# Minibinder design against a Fibrobacter DNA-binding response regulator

The target was a DNA-binding response regulator from Fibrobacter.

Target sequence: MFTALIADDEPLARVRMRSLLEAYSSEIEILGEASSGAQTIQKIHELDPDIVFLDIQMPDMDAFEVLKSLNEDDIPLIVFTTAYDNFALRAYEENVVDYLLKPIDPERLQATMGKLRKRMPHEEGLGVPADFSWDKFKELMSSSGLYMQRLQVKQSDRILLVNMDEVIRFQSEEKYTTAYTTTSQYIIDLTLVELEKRLDPRQFVRVHRAHLVAIDYIAEIRKNDAGRLCIVLRDKNRTQITVSRNFVKTVKSL

Starting binder: MSKKRRIRIKYRYRFLKFAARIIPLLEIYLASGGKSEEAFDKILDIQGSQRFHLAFRYLDRNQ

The predicted pose of the binder on its target:
């Protein structure tokens, strides 16, 4: 029972793929379509699909550039589609599930579906200890020393140590990041990508490519007048941040 | 199978796969006295994943 995204810049190619996948409607739910490489990246984050049927050549970027733009652990199961056979070796190197030449042969798609079925989620043989628990994992992570507990802020003659509990949010600027605390704000050298990797996900959440927010300082999650998801912070100014499409699923999971 | 059950299986499966990778890397990191930059960087890359965060929050909320 897979969810899928169809990514192809040609509308007729997307119609053809939907038609072929109708034979598999009990196994695949199509969540949406993308018409460019950039939209493919956006839809992957927005929809969290299990599978992407990905056209190799799109006007803004090719499929290999799409894959390079993603964290390795966020890459769905990929089935390449293309009108040309000259990408086969390169596709093989990317460890994708399959490579389909257009026009797509239904018998080839049947073989692709067989490969996809072997990737069904299962819990047996995952290499996790028999006594594994969520609570034990949380305890292990918190005791490991991996999460930042204090923010080091370099100033002219000193380093300030700011407790992470005081930080309300981080905002990315063009060349630096601003940390907003209950009492002040500071310029820091870490990017939001670096911060997101090093901060406790129970304490901070990314809501926008420019905003990383302390969960305890979120006062409201609501839709604005335009129907877009927003958060309101419990700071002095009741700061409002529009949740970008890539982070809607993350914010709804809080 | 219901949509709710499918989502539970999906996120639990993903989380367990992430945990199976993190635990051995953390053992290497701790055994090195915190000096294994390779193990540290690999754990951080996993923690930068949206899929990791979605699965993590699902389990945290549903425990």
């Amino acid at each position: 029972m897979f969810t899928a995204l169809i990514a192809d810049d040609e509308p007729l190619a997307r119609v053809r793929m939907r038609s072929l996948l109708e034979a598999y409607s009990s196994e695949i739910e199509i969540l949406g379509e993308a018409s460019s490489g950039a939209q493919t990246i956006q839809k992957i984050h927005e929809l969290d699909p299990d599978i992407v049927f990905l056209d190799i050549q799109m006007p803004d970027m090719d499929a290999f550039e799409v894959l390079k733009s993603l964290n390795e652990d966020d890459i769905p199961l990929i089935v390449f589609t293309t009108a040309y056979d000259n990408f086969a070796l390169r596709a093989y190197e990317e460890n994708v599930v399959d490579y389909l030449l257009k026009p797509i042969d239904p018998e080839r798609l049947q073989a692709t579906m067989g490969k996809l079925r072997k990737r069904m989620p299962h819990e047996e043989g995952l290499g996790v200890p028999a006594d594994f628990s969520w609570d034990k994992f949380k305890e292990l992570m918190s005791s490991s020393g991996l999460y930042m507990q204090r923010l080091q802020v370099k100033q002219s003659d000193r380093i300030l140590l700011v407790n992470m509990d005081e930080v309300i949010r981080f905002q990315s600027e063009e060349k630096y990041t601003t940390a907003y605390t209950t009492t002040s704000q500071y310029i820091i050298d870490l990017t939001l990508v670096e911060l997101e990797k090093r901060l406790d996900p129970r304490q901070f959440v990314r809501v926008h490519r420019a905003h990383l927010v302390a969960i305890d300082y979120i006062a409201e999650i609501r839709k604005n007048d335009a129907g877009r998801l927003c958060i309101v912070l419990r700071d002095k100014n009741r700061t409002q941040i529009t949740v970008s499409r890539n982070f809607v699923k993350t914010v709804k999971s809080l | 199978m219901s949509k709710k059950r499918r989502i539970r299986i999906k996120y639990r499966y993903r989380f367990l796969k992430f945990a199976a990778r993190i635990i051995p890397l953390l053992e290497i990191y701790l055994a090195s006295g915190g000096k294994s930059e390779e193990a540290f960087d690999k754990i951080l890359d996993i923690q930068g994943s949206q899929r990791f965060h979605l699965a993590f929050r699902y389990l945290d909320r549903n425990q």

All structures here were modeled, and every effect on binding is a prediction rather than a measurement.

## Trial 1: L16Y/D45N

The binder replacements L16Y/D45N were predicted to boost binding. In helix 1, Y16 kept leucine's packing against target V128 and F132 but left E123 and L126. In helix 2, N45 swapped a salt bridge to target K197 for a hydrogen bond, while its backbone still bonded to N71. Binder R5 and R8 also gained salt bridges to target E124. Neither replacement was tested alone, and both were carried forward in the current lead.

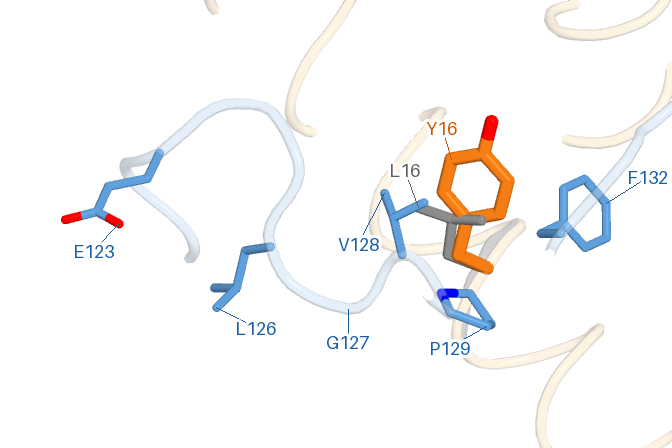
L16Y, with the old side chain gray, the new one orange, and target residues including V128 and F132 blue. In every panel, a dashed line is a polar contact in that particular model; the discussion ignores those that don't recur across predictions.

## Trial 2: R21E

Predicted affinity was lower with R21E than for the current lead. R21, in helix 1, had formed a salt bridge with target D73. Glutamate put a negative charge beside that aspartate, probably turning attraction into repulsion. Arginine stayed.

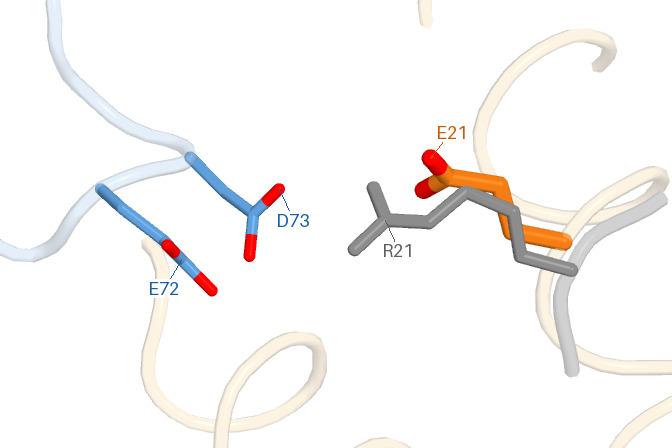
R21E beside target E72 and D73.

## Trial 3: I46F

I46F was predicted to be very harmful and was dropped. I46, in helix 2, had only grazed target D73, whereas phenylalanine rested against it. A bulky nonpolar ring may be a poor neighbor for a carboxylate, though that contact hardly explained so large an effect.

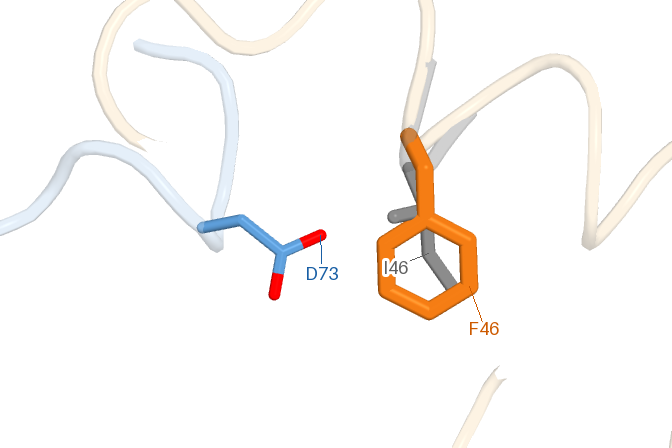
I46F with target D73.

## Trial 4: I46E/L59K

Together, I46E/L59K were predicted to diminish binding sharply. The variant could not be placed reliably on the target, so its contacts were unknown. In the current lead, which stood, I46 lay near target D73, and L59 in helix 3 leaned on target W134. Charge repulsion at the first site and lost hydrophobic packing at the second were both plausible causes.

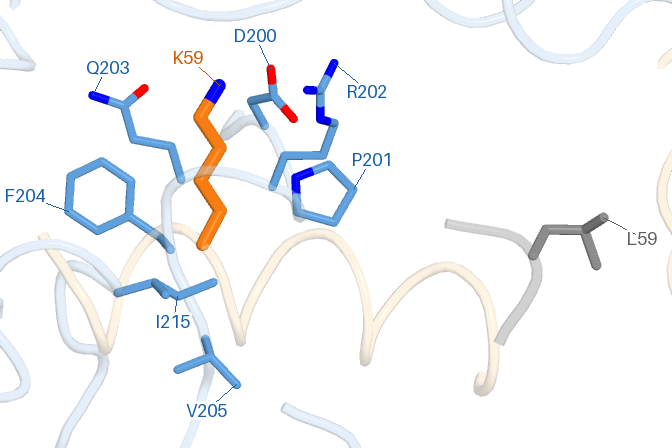
L59K laid onto the earlier design's pose, with target D200 through V205 and I215.

## Trial 5: R21F/L26I

With R21F/L26I, both in helix 1, predicted affinity was far lower. F21 gave up the salt bridge to target D73 and found no lasting partner. I26 still met target L140 and L146 but no longer S144. The result echoed R21E in suggesting a need for positive charge at binder position 21, although L26I may have contributed. Neither was kept.

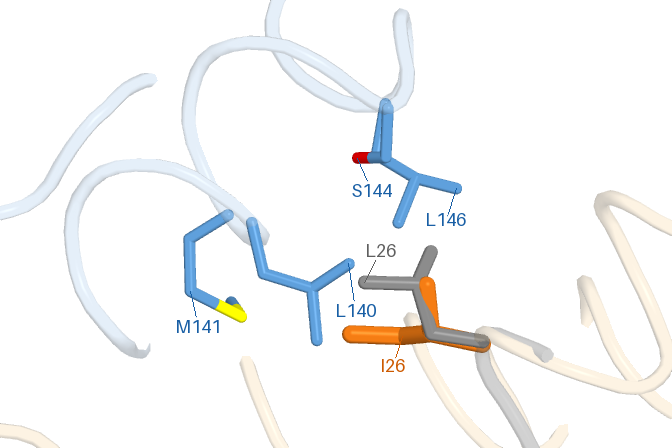
L26I among target L140, M141, S144 and L146.

## Trial 6: H53E/D60K

The helix 3 pair H53E/D60K was predicted to be highly harmful and was discarded. H53 had rested on target E196 and P201, but E53 made no stable contact. K60 lost aspartate's salt bridge to target K138 and most of its contact with W134. Each new side chain had the same charge as a former partner, so repulsion could have acted at either site.

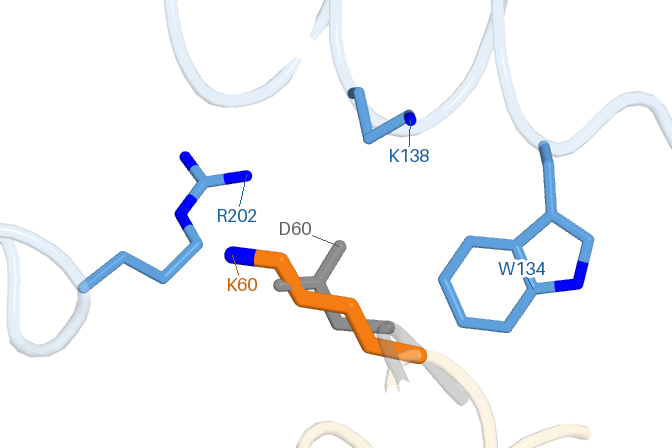
D60K with target W134, K138 and R202.

## Trial 7: R61W

R61W, at the end of helix 3, was predicted to diminish binding greatly. Tryptophan lay against target S253 and L254 but lost arginine's hydrogen bond to the S253 backbone. The added packing apparently could not replace a flexible, charged hydrogen-bond donor, and R61 remained.

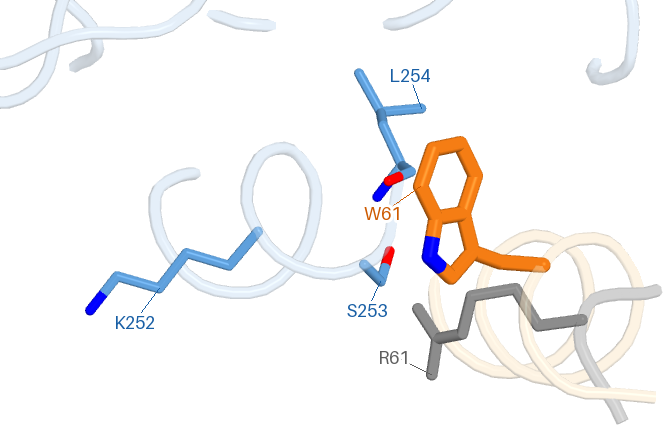
R61W near target K252, S253 and L254.

## Trial 8: F15M/F40I

F15M/F40I was predicted to be harmless but brought no gain, so the current lead stood. In helix 1, M15 held on to target W134 and F137 while losing F132. In helix 2, I40 lost target R198 and only brushed L146. Smaller hydrophobic side chains seemed adequate, perhaps helped by a new salt bridge from binder R6 to target E29.

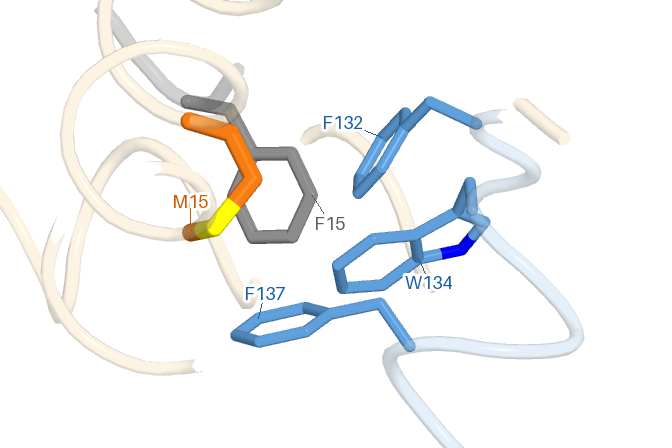
F15M with target F132, W134 and F137.

## Trial 9: R5A

Predicted affinity was essentially unchanged by R5A, which was not adopted. Alanine removed a salt bridge from helix 1 to target E124, and binder R8 lost its bridge to the same residue. These charge pairs probably added little, which made their loss in other trials an unlikely explanation for those outcomes.

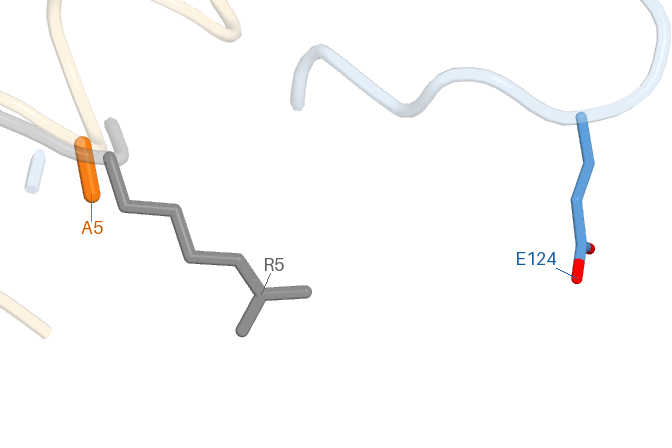
R5A beside target E124.

## Trial 10: Q47N

Q47N, in helix 2, was predicted to be helpful. Glutamine had packed against target Y147 and K197, hydrogen bonding to Y147 and the K197 backbone. Asparagine preserved all of this, adding contact with target L146 and hydrogen bonds to the backbone of E196 and L199. The shorter amide seemed to fit this stretch of backbone better, outweighing packing lost by binder I22, L26 and Y29. The replacement joined L16Y/D45N in the current lead.

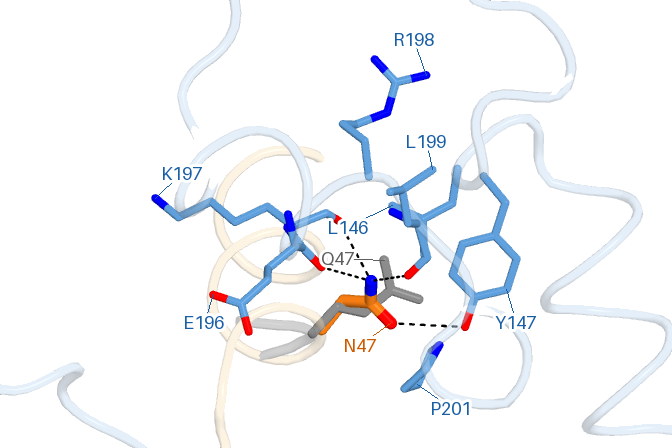
Q47N among target L146, Y147, E196, K197 and L199.

## Trial 11: N47I/Q50V

Predicted affinity was much lower for N47I/Q50V, and the pair was rejected. I47 touched only target M141, abandoning asparagine's hydrogen-bond network. In helix 3, V50 kept its backbone bond to target D74 and its packing against H45, but lost glutamine's hydrogen bonds to that histidine. Nonpolar side chains cannot make such bonds, a likely cost at both positions.

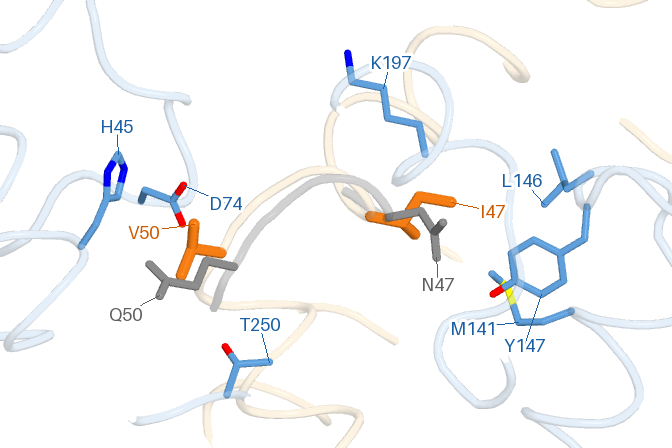
N47I/Q50V with target residues including H45, D74, M141, Y147 and K197.

## Trial 12: R5H/H53Y

R5H/H53Y was predicted to diminish binding and was set aside. Binder position 5 stayed at the fringe of the interface. Y53 kept histidine's contact with target P201 but traded E196 for V205 and T250. The larger ring may have fitted less well, but the contacts gave no clear cause and neither replacement was isolated.

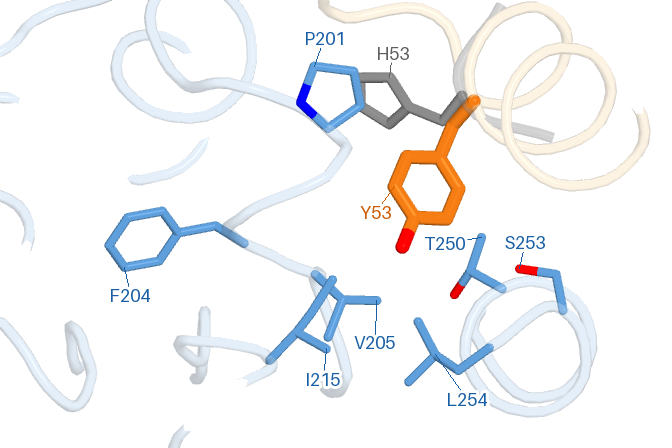
H53Y with target residues including P201, V205 and T250.

## Trial 13: F52L

The helix 3 replacement F52L was predicted to be very harmful, so phenylalanine stayed. F52 had made only glancing contact with target M141 and P201, and leucine skimmed P201 alone. So small a difference did not explain the result. The ring may instead have supported the binder's own helix packing.

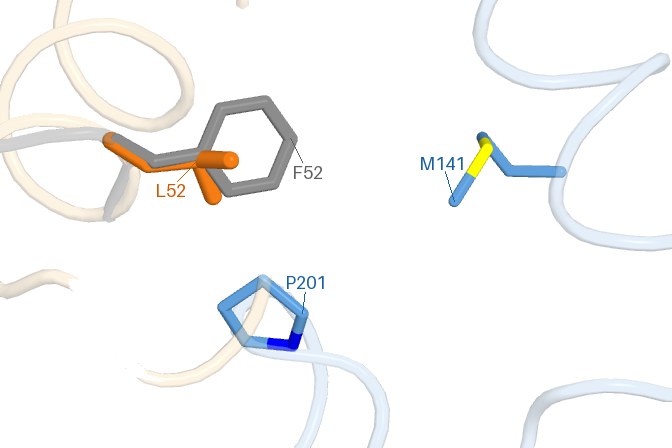
F52L near target M141 and P201.

## Trial 14: A19L/R57V

For A19L/R57V, predicted affinity was far lower. In helix 1, L19 added target F132 to alanine's contact with F137. In helix 3, V57 lost arginine's hydrogen bonds to the backbone of target P201 and F204, along with its packing against V205. Those losses offered a plausible cause, though crowding by leucine could not be excluded. The current lead was retained.

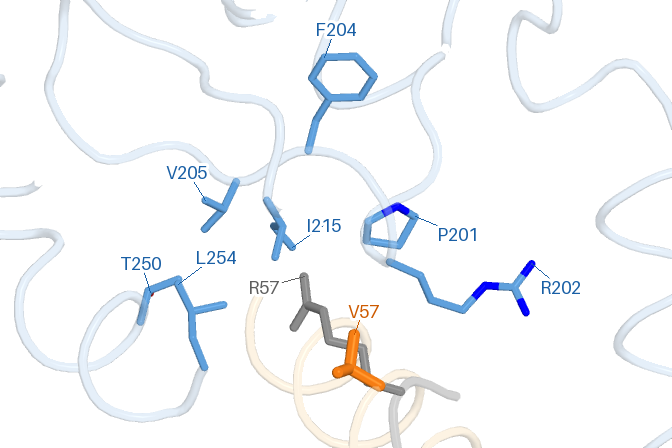
R57V with target residues including P201, R202, F204 and V205.

## Trial 15: Y16I/F18N

Y16I/F18N, in helix 1, was predicted to diminish binding severely and was not kept. I16 met target L126 and V128 but lost tyrosine's contacts with P129 and F132. N18 scarcely reached target D73, where phenylalanine had packed. Removing either ring may have loosened the interface, and binder K10 also came close to the like charge of target K249.

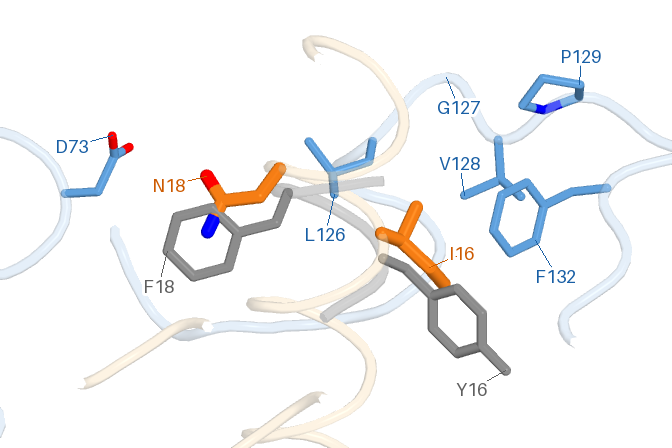
Y16I/F18N with target D73, L126, V128, P129 and F132.

## The final design and what the target favors

The best design carried L16Y/D45N/Q47N. Its predicted affinity was far higher than that of the starting binder, and its interface was modeled with confidence.

Final binder: MSKKRRIRIKYRYRFYKFAARIIPLLEIYLASGGKSEEAFDKILNINGSQRFHLAFRYLDRNQ

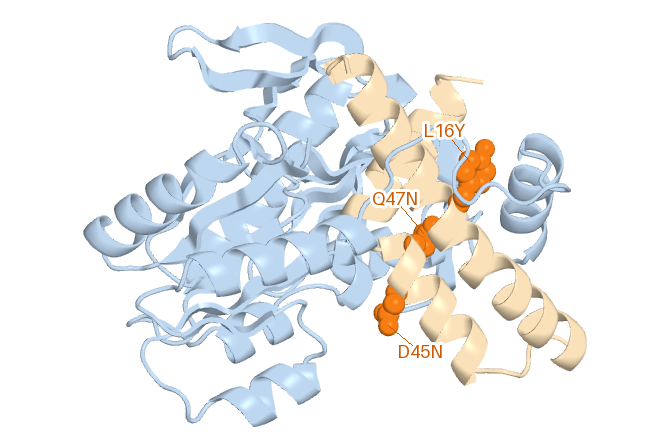
The final complex, with the target pale blue, the binder pale orange, and side chains that differ from the start as orange spheres.

The predictions favored hydrogen bonds to the target's backbone, most clearly from a short amide at binder position 47 and arginine at 61. Paired replacements suggested similar roles for binder Q50 and R57. Positive charge at position 21 suited target D73. Binder K10, R14 and R51 formed salt bridges around target D48 and D50, but were never varied.

The models also placed hydrophobic side chains along target V128, F132, W134 and F137, including binder F15, Y16, F56 and L59. They favored keeping I46 and F52 despite their slight target contact, while tolerating alanine at binder position 5 and smaller hydrophobic residues at 15 and 40.

The predictions argued against placing like charges together, exchanging hydrogen-bonding side chains for nonpolar ones, and adding bulk simply to touch more of the target.